# Replacements in a minibinder against a Kribbella DUF2188 protein

The target was a DUF2188 domain-containing protein from Kribbella.

Target sequence: MADPVELTVVQVRDGDRWRGVAVIDGRNYPDRASFDQAVMDAFDTLAELRIPSQLATRDVTATEPPSQLPAWYDYRKTLAPKGAGETE

Starting minibinder: SRYHAIAFIVESEEEAERVQREAREVYRRIAARAARPVELEIRVRRKRGGRVLVVIFTNSEEVLRELQ

Computed backbone of the complex, before any changes:
């Protein structure tokens, strides 16, 4: 049996609730290691910005429609307006 | 197959150890009474300035809630 492909929803704290803001969709990654790296990158990035967050992961099939939430790396661009430059 | 994760950034290794101990204690308490297997995995990444990222993965919403 092939291993299931997973989709992770990145959620951030919004008042007393968790709001989905991005997805890490395993269907867009060449292997499990690159998917796992993206998950850890999301937490690393959000923790550095002091944004309370959690992730929720589930299985996804090839026929499921794309999420309406942005991909993690597109969302990440909106979090770092300085473009990761070293200038201050 | 359904997992949740939460992250903590703390200011020292000592604080990171306390977070891990608390997570394991919560896990043991909940797992002892759970009808289904409860899983816990902890990953740690050191950051600049002595800060530590602790990421806790679990299949249990109850464990997650107790750590928030």
């Amino acid at each position: 049996m092939a291993d299931p492909v997973e989709l992770t929803v990145v959620q951030v704290r919004d008042g007393d609730r968790w709001r989905g803001v991005a997805v890490i969709d395993g269907r867009n990654y060449p292997d499990r290691a690159s998917f796992d790296q993206a998950v850890m990158d999301a937490f690393d990035t959000l923790a550095e910005l002091r944004i309370p967050s959690q992730l929720a992961t589930r299985d996804v099939t090839a026929t499921e429609p794309p999420s309406q939430l942005p991909a993690w790396y597109d969302y990440r661009k909106t979090l770092a307006p300085k473009g990761a430059g070293e200038t201050e | 197959s359904r997992y949740h994760a939460i992250a903590f950034i703390v200011e020292s290794e000592e604080e990171a150890e306390r977070v891990q101990r608390e997570a394991r204690e919560v896990y043991r308490r909940i797992a002892a009474r759970a009808a289904r297997p409860v899983e816990l995995e902890i990953r740690v990444r050191r950051k600049r300035g002595g800060r530590v990222l602790v990421v806790i993965f679990t299949n249990s919403e109850e464990v997650l809630r107790e750590l928030q």

None of these binders was made or tested, so every structure and outcome is a computed prediction.

## I6→V, F57→H and L64→A

The first variant combined I6→V, F57→H and L64→A in the binder and ranked worse than the starting design. The replacements shrank side chains in the first strand, third strand and second helix, respectively. Neither design could be placed reliably on the target, so contacts offered no explanation.

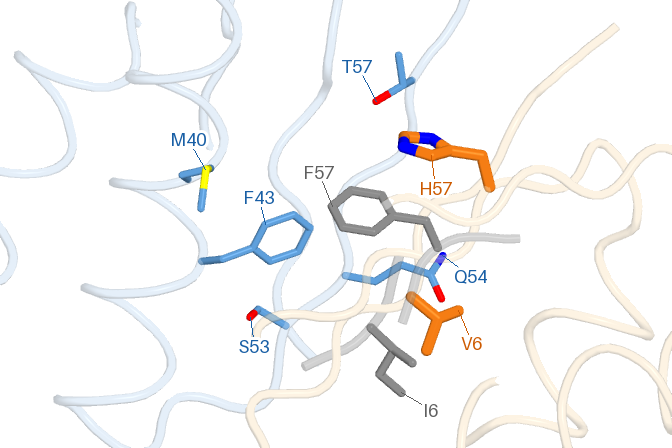
I6→V and F57→H near target M40, F43 and Q54, with old side chains gray, new ones orange and target residues blue. In every panel, a dashed line is a polar contact in that particular model; only those that persist from model to model count as bonds in the text.

## R45→N

R45→N, in the binder's second strand, was predicted to be harmful. It exchanged a long, positive side chain for a shorter, neutral one, but with both binding modes uncertain, no particular contact could be blamed. The starting design remained the running best.

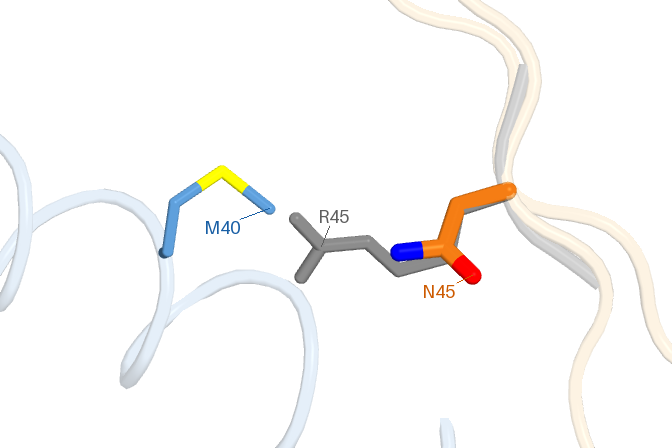
R45→N near target M40, with the old binder laid onto the new pose.

## I6→Y

I6→Y brought a large predicted gain and became the running best. The binder now took a defined position, with the first-strand tyrosine just grazing target F43 and S53. The larger ring may have helped seat the strand, although such light contact hardly explained the size of the gain.

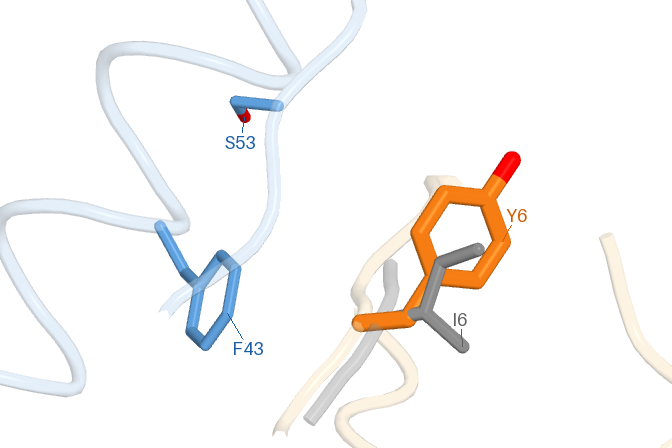
I6→Y beside target F43 and S53.

## Y6→I and F57→R

Pairing Y6→I with F57→R ranked far worse. In the running best, binder Y6 had brushed target F43 and S53, and binder F57 had rested against target V39; the variant had no reliable placement. Undoing the previous gain was a plausible cause, but the arginine's share could not be separated.

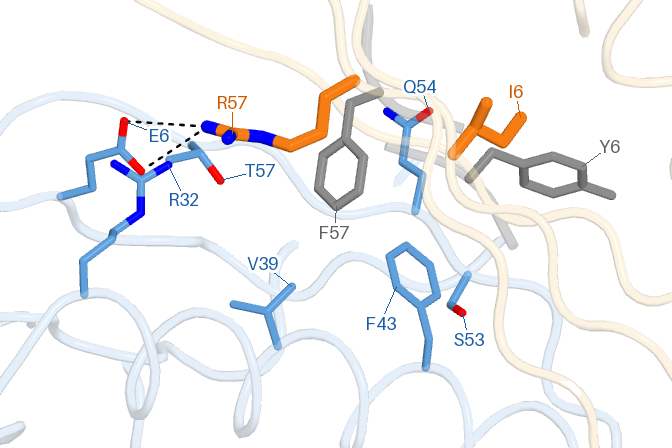
F57→R and Y6→I with target E6, R32, V39, F43 and S53.

## Y3→V

Y3→V was predicted to be harmless, ranking about level with the running best, and was not kept. Both residues formed a backbone hydrogen bond from the binder's first strand to target T57. Such bonds need no side-chain atoms, which may explain the tolerance here.

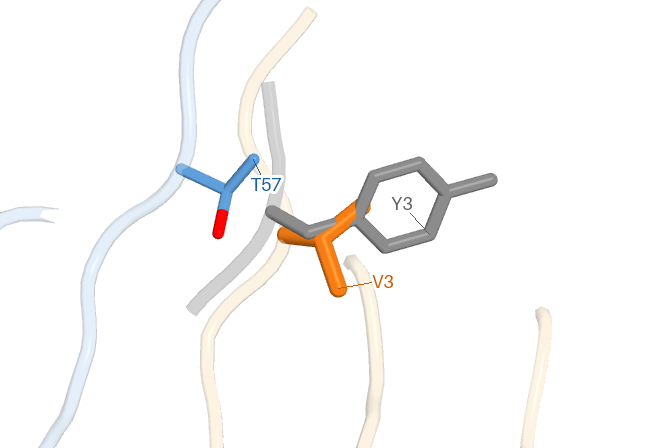
Y3→V beside target T57.

## I9→L and F57→R

Together, I9→L and F57→R ranked better, and both were carried forward. Binder L9 lay against target A47 and E48, as isoleucine had. Binder position 57 traded its hydrophobic contact with target V39 for a salt bridge to target E6, despite approaching the like charge of target R32.

Elsewhere, binder Y6 settled more firmly against target S53, and binder L53 met target F43. The new charge pair was a plausible contributor, but neither replacement was tried alone on this running best.

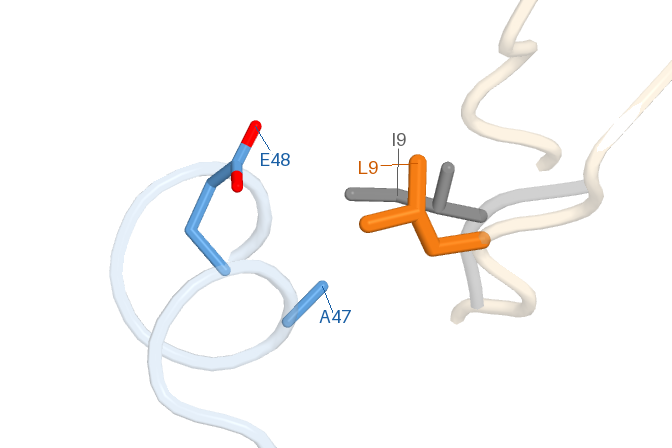
I9→L beside target A47 and E48.

## R45→N

On the new running best, R45→N produced a large predicted loss. The arginine had lain along target M40 and formed salt bridges with target D41 and D44, whereas asparagine only skimmed M40. Binder S1 also lost its hydrogen bond to target D59, and binder K47 its packing against target D44. This acidic target helix appeared to reward both reach and positive charge.

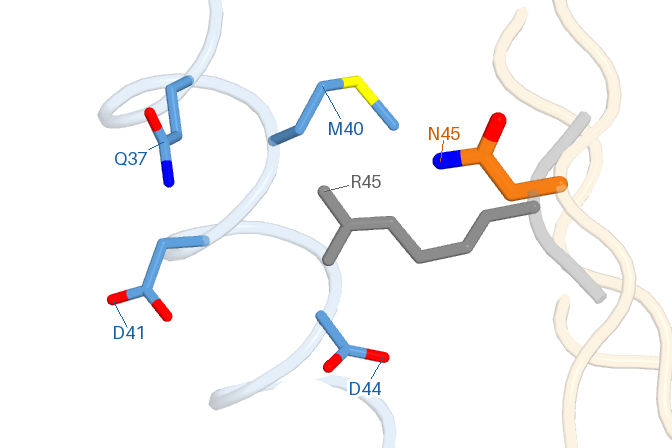
R45→N with target Q37, M40, D41 and D44.

## S1→Y and K47→R

The variant with S1→Y and K47→R ranked worse. At the binder's tip, tyrosine exchanged a hydrogen bond to target D59 for packing against target V9, A56, T57 and R58, and binder R2 gained a backbone bond to T57.

In the second strand, binder K47 had paired with target D44 and E48, but arginine held only D44, and binder R45 lost its bridge to target D41. The lost charge pairs may have outweighed the added packing.

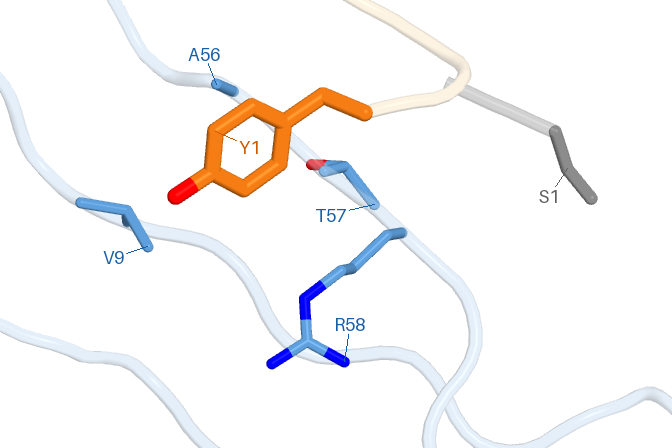
S1→Y near target V9, A56, T57 and R58, with the old binder laid onto the new pose.

## Y3→E, H4→I and K47→D

Combining Y3→E, H4→I and K47→D was predicted to be very harmful. No dependable binding mode remained, where binder Y3 had bonded to the backbone of target T57 and binder H4 had touched target Q54 and A56. Aspartate at binder position 47 would probably repel target D44 and E48, though its effect was not isolated.

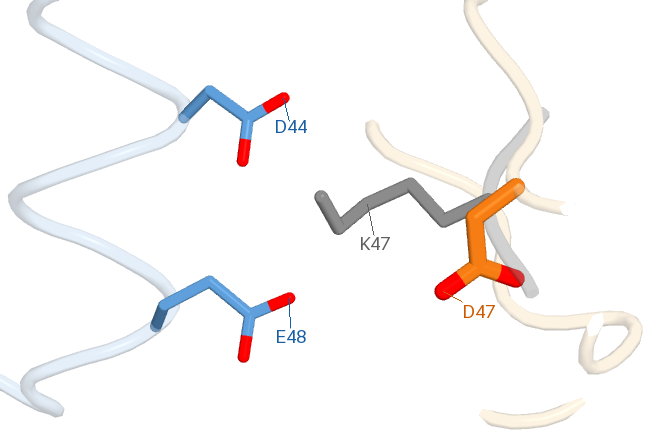
K47→D near target D44 and E48, with the variant laid onto the earlier design's pose.

## Y3→V, H4→Y and Y6→I

A predicted loss followed Y3→V, H4→Y and Y6→I, all in the first strand. Binder V3 kept the backbone bond to target T57. Binder Y4 retained target A56 but left Q54, while position 6 shifted from target S53 to Q54. The links from binder S1 to target D59 and binder R45 to target D41 also disappeared, leaving no single culprit.

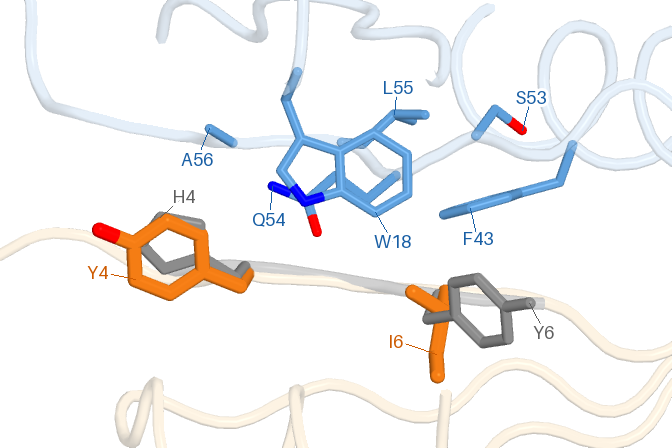
Y6→I and H4→Y with target S53, Q54, L55 and A56.

## H4→R, A5→I and K47→R

With H4→R, A5→I and K47→R, the design ranked far worse, and its placement became uncertain. Binder A5 had nestled against target F43 while bonding to the backbone of target L55, so a branched side chain may have crowded the strand pairing. Disturbing the contacts of binder H4 and K47 could also have contributed.

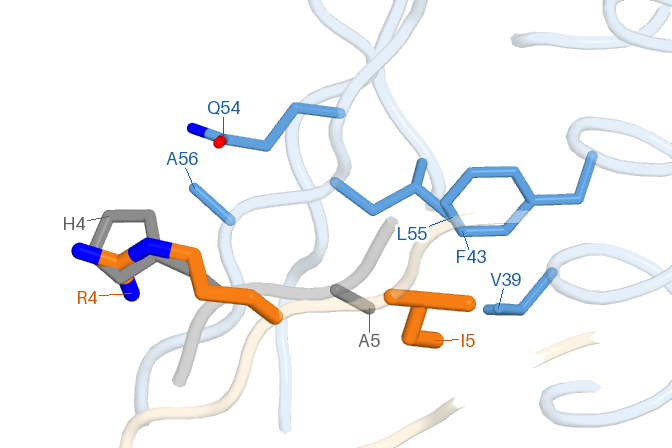
A5→I and H4→R with target F43, Q54, L55 and A56.

## S1→P and R57→F

S1→P with R57→F gave a large predicted loss. Proline lacked serine's hydrogen bond to target D59 and only brushed target A56, T57 and R58. Phenylalanine recovered target V39 but gave up the salt bridge to target E6. Binder R45 also lost its bridge to target D41, and binder K47 its packing against target D44. Hydrophobic contact apparently did not compensate.

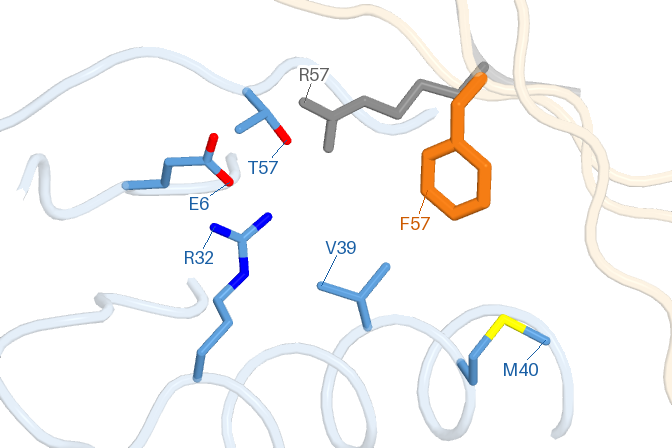
R57→F with target E6, R32 and V39.

## Y3→V

Tried on the running best that now carried L9 and R57, Y3→V ranked worse. The backbone bond to target T57 persisted, so the contacts did not explain the decline. A replacement that had been neutral in one background carried a cost in another.

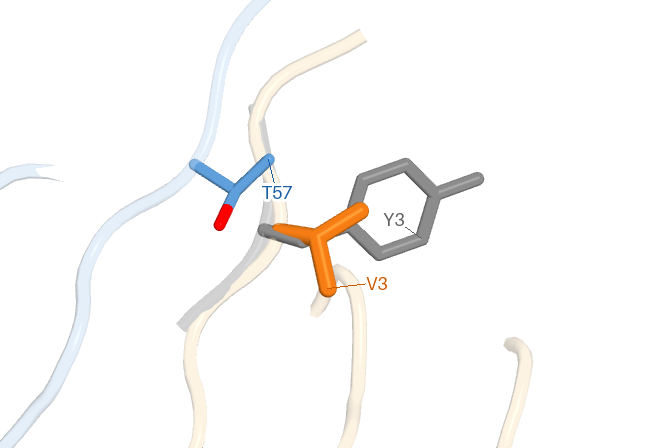
Y3→V next to target T57.

## Y6→L, R45→S and K47→N

Y6→L, R45→S and K47→N were jointly predicted to be very harmful. The binder no longer had a clear position on the target. Short, neutral residues could not supply the former salt bridges to target D41, D44 and E48, a likely cause given the earlier R45→N result. Removing the tyrosine beside target S53 may also have mattered.

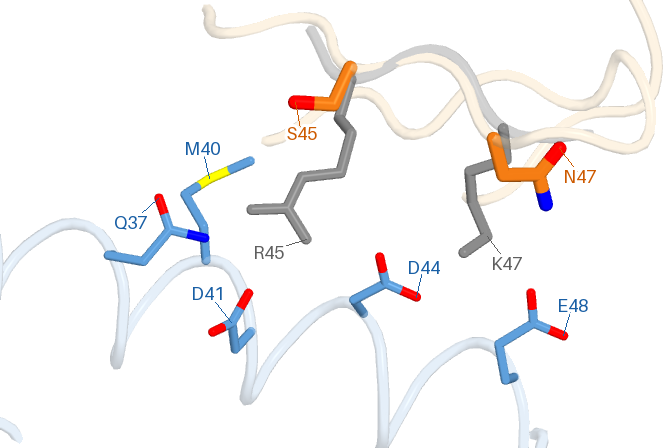
K47→N and R45→S near target M40, D41, D44 and E48, with the variant laid onto the earlier design's pose.

## E66→A

E66→A, in the binder's second helix, ranked worse. Neither residue touched the target consistently, although binder K47 lost its packing against target D44. Any effect was presumably indirect, and the contacts did not reveal how it arose.

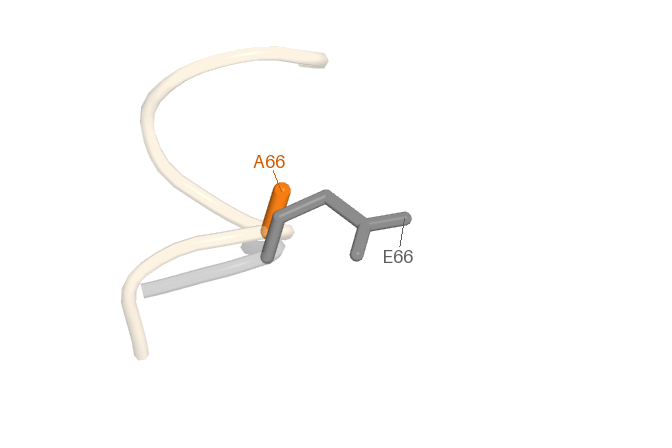
E66→A, with no target residue close enough to be drawn.

## Y3→L and R57→Y

The pair Y3→L and R57→Y ranked far worse. Leucine preserved the backbone bond to target T57, but tyrosine replaced the salt bridge to target E6 with glancing contact at target V39 and M40. Binder S1 also let go of target D59, and binder R43 of target M40. This again suggested a role for positive charge at binder position 57, without isolating it.

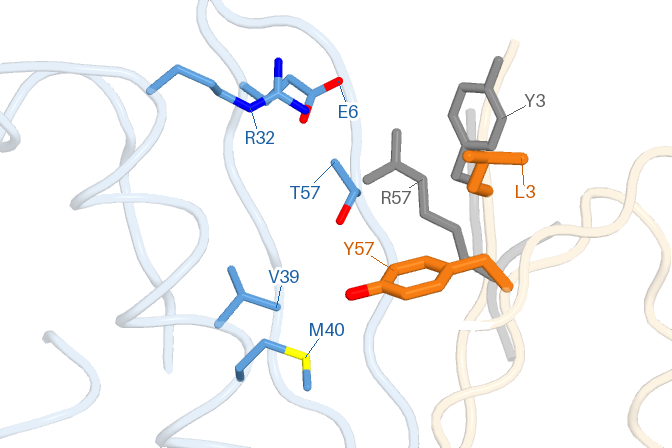
Y3→L and R57→Y with target E6, V39, M40 and T57.

## Y6→I, R29→E and V44→L

The combination of Y6→I, R29→E and V44→L was predicted to be helpful and became the running best. Binder position 6 moved its packing from target S53 to Q54. Binder L44, in the second strand, just reached target M40, which valine had not steadily touched. Position 29, in the binder's first helix, made no lasting target contact before or after, and binder S1 lost its bond to target D59.

These modest changes singled out no replacement for credit. They did show that Y6, so valuable earlier, was dispensable in this background.

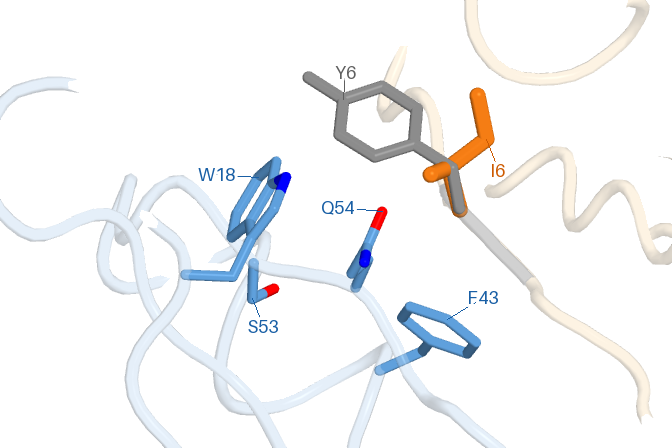
Y6→I with target W18, F43, S53 and Q54.

## Y3→H, A5→K and K47→I

A large predicted loss came with Y3→H, A5→K and K47→I. The variant could not be positioned with confidence, leaving the backbone bonds to target L55 and T57 in doubt. Lysine probably fitted poorly against target F43, and isoleucine could not form salt bridges with target D44 and E48.

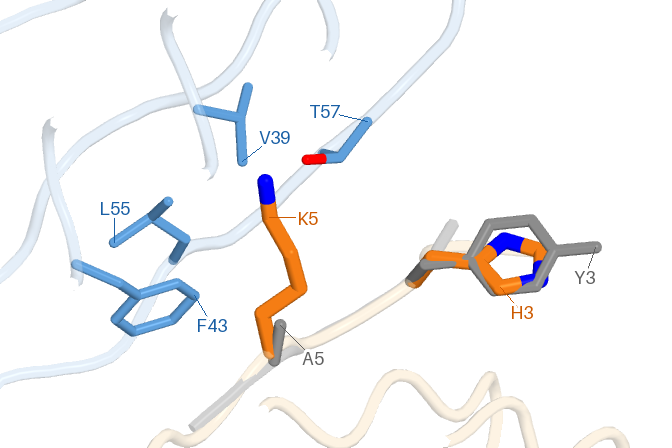
A5→K and Y3→H near target F43, L55 and T57, with the variant laid onto the earlier design's pose.

## A5→W and R43→F

A5→W together with R43→F ranked far worse. Binder A5 had sat against target F43, and binder R43 against target M40; with aromatic rings in their places, no trustworthy binding mode emerged. Crowding by tryptophan would fit the other results at position 5, although the phenylalanine may have shared the blame.

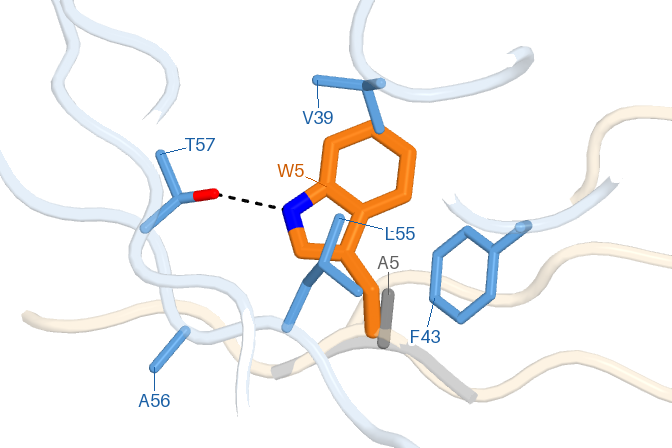
A5→W with target V39, F43 and L55.

## The overall best design

The best design came from the variant with Y6→I, R29→E and V44→L. It ranked far better than the start and had a confidently predicted interface. Because position 6 had returned to isoleucine, its net replacements were I9→L, R29→E, V44→L and F57→R.

Final sequence: SRYHAIAFLVESEEEAERVQREAREVYREIAARAARPVELEIRLRRKRGGRVLVVIRTNSEEVLRELQ

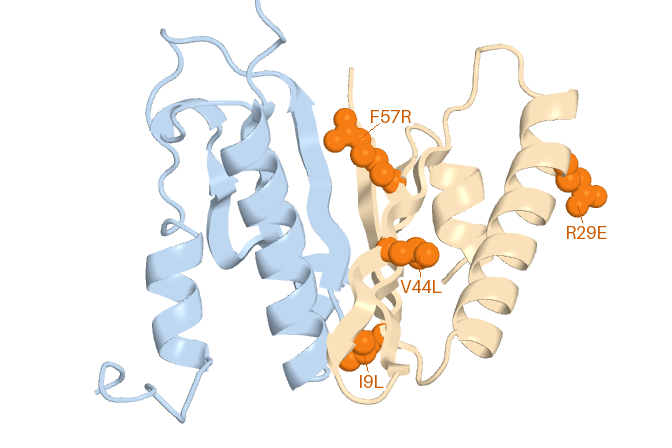
The final complex, with the target pale blue, the binder pale orange and side chains that differ from the start as orange spheres.

## What this target wanted from a binder

The predictions favored long, positive side chains facing the target's acidic helix. Binder R45 paired with target D41 and D44, binder K47 with D44 and E48, and binder R51 with E48. R45 had the clearest support, having been replaced alone. Arginine at binder position 57, paired with target E6, was also favored, though only assessed in combinations.

They also favored a first strand bonded to the target's backbone, through binder Y3 to target T57 and binder A5 to target L55. Tyrosine matched or beat valine at position 3, and every variant enlarging position 5 ranked far worse, always alongside other replacements. Position 6 accepted tyrosine or isoleucine, depending on the background.

Compact hydrophobic residues supplied the modelled packing: binder A5, A7, L53 and V55 surrounded target F43, and binder L9 met target A47 and E48. Binder V55, R43 and R45 covered target M40. Along the target strand, binder H4 touched A56, while binder I6 and Q68 engaged Q54.

The predictions argued against neutral or acidic substitutes for the binder's salt-bridging residues, bulk at position 5, and trading charge pairs for aromatic contact.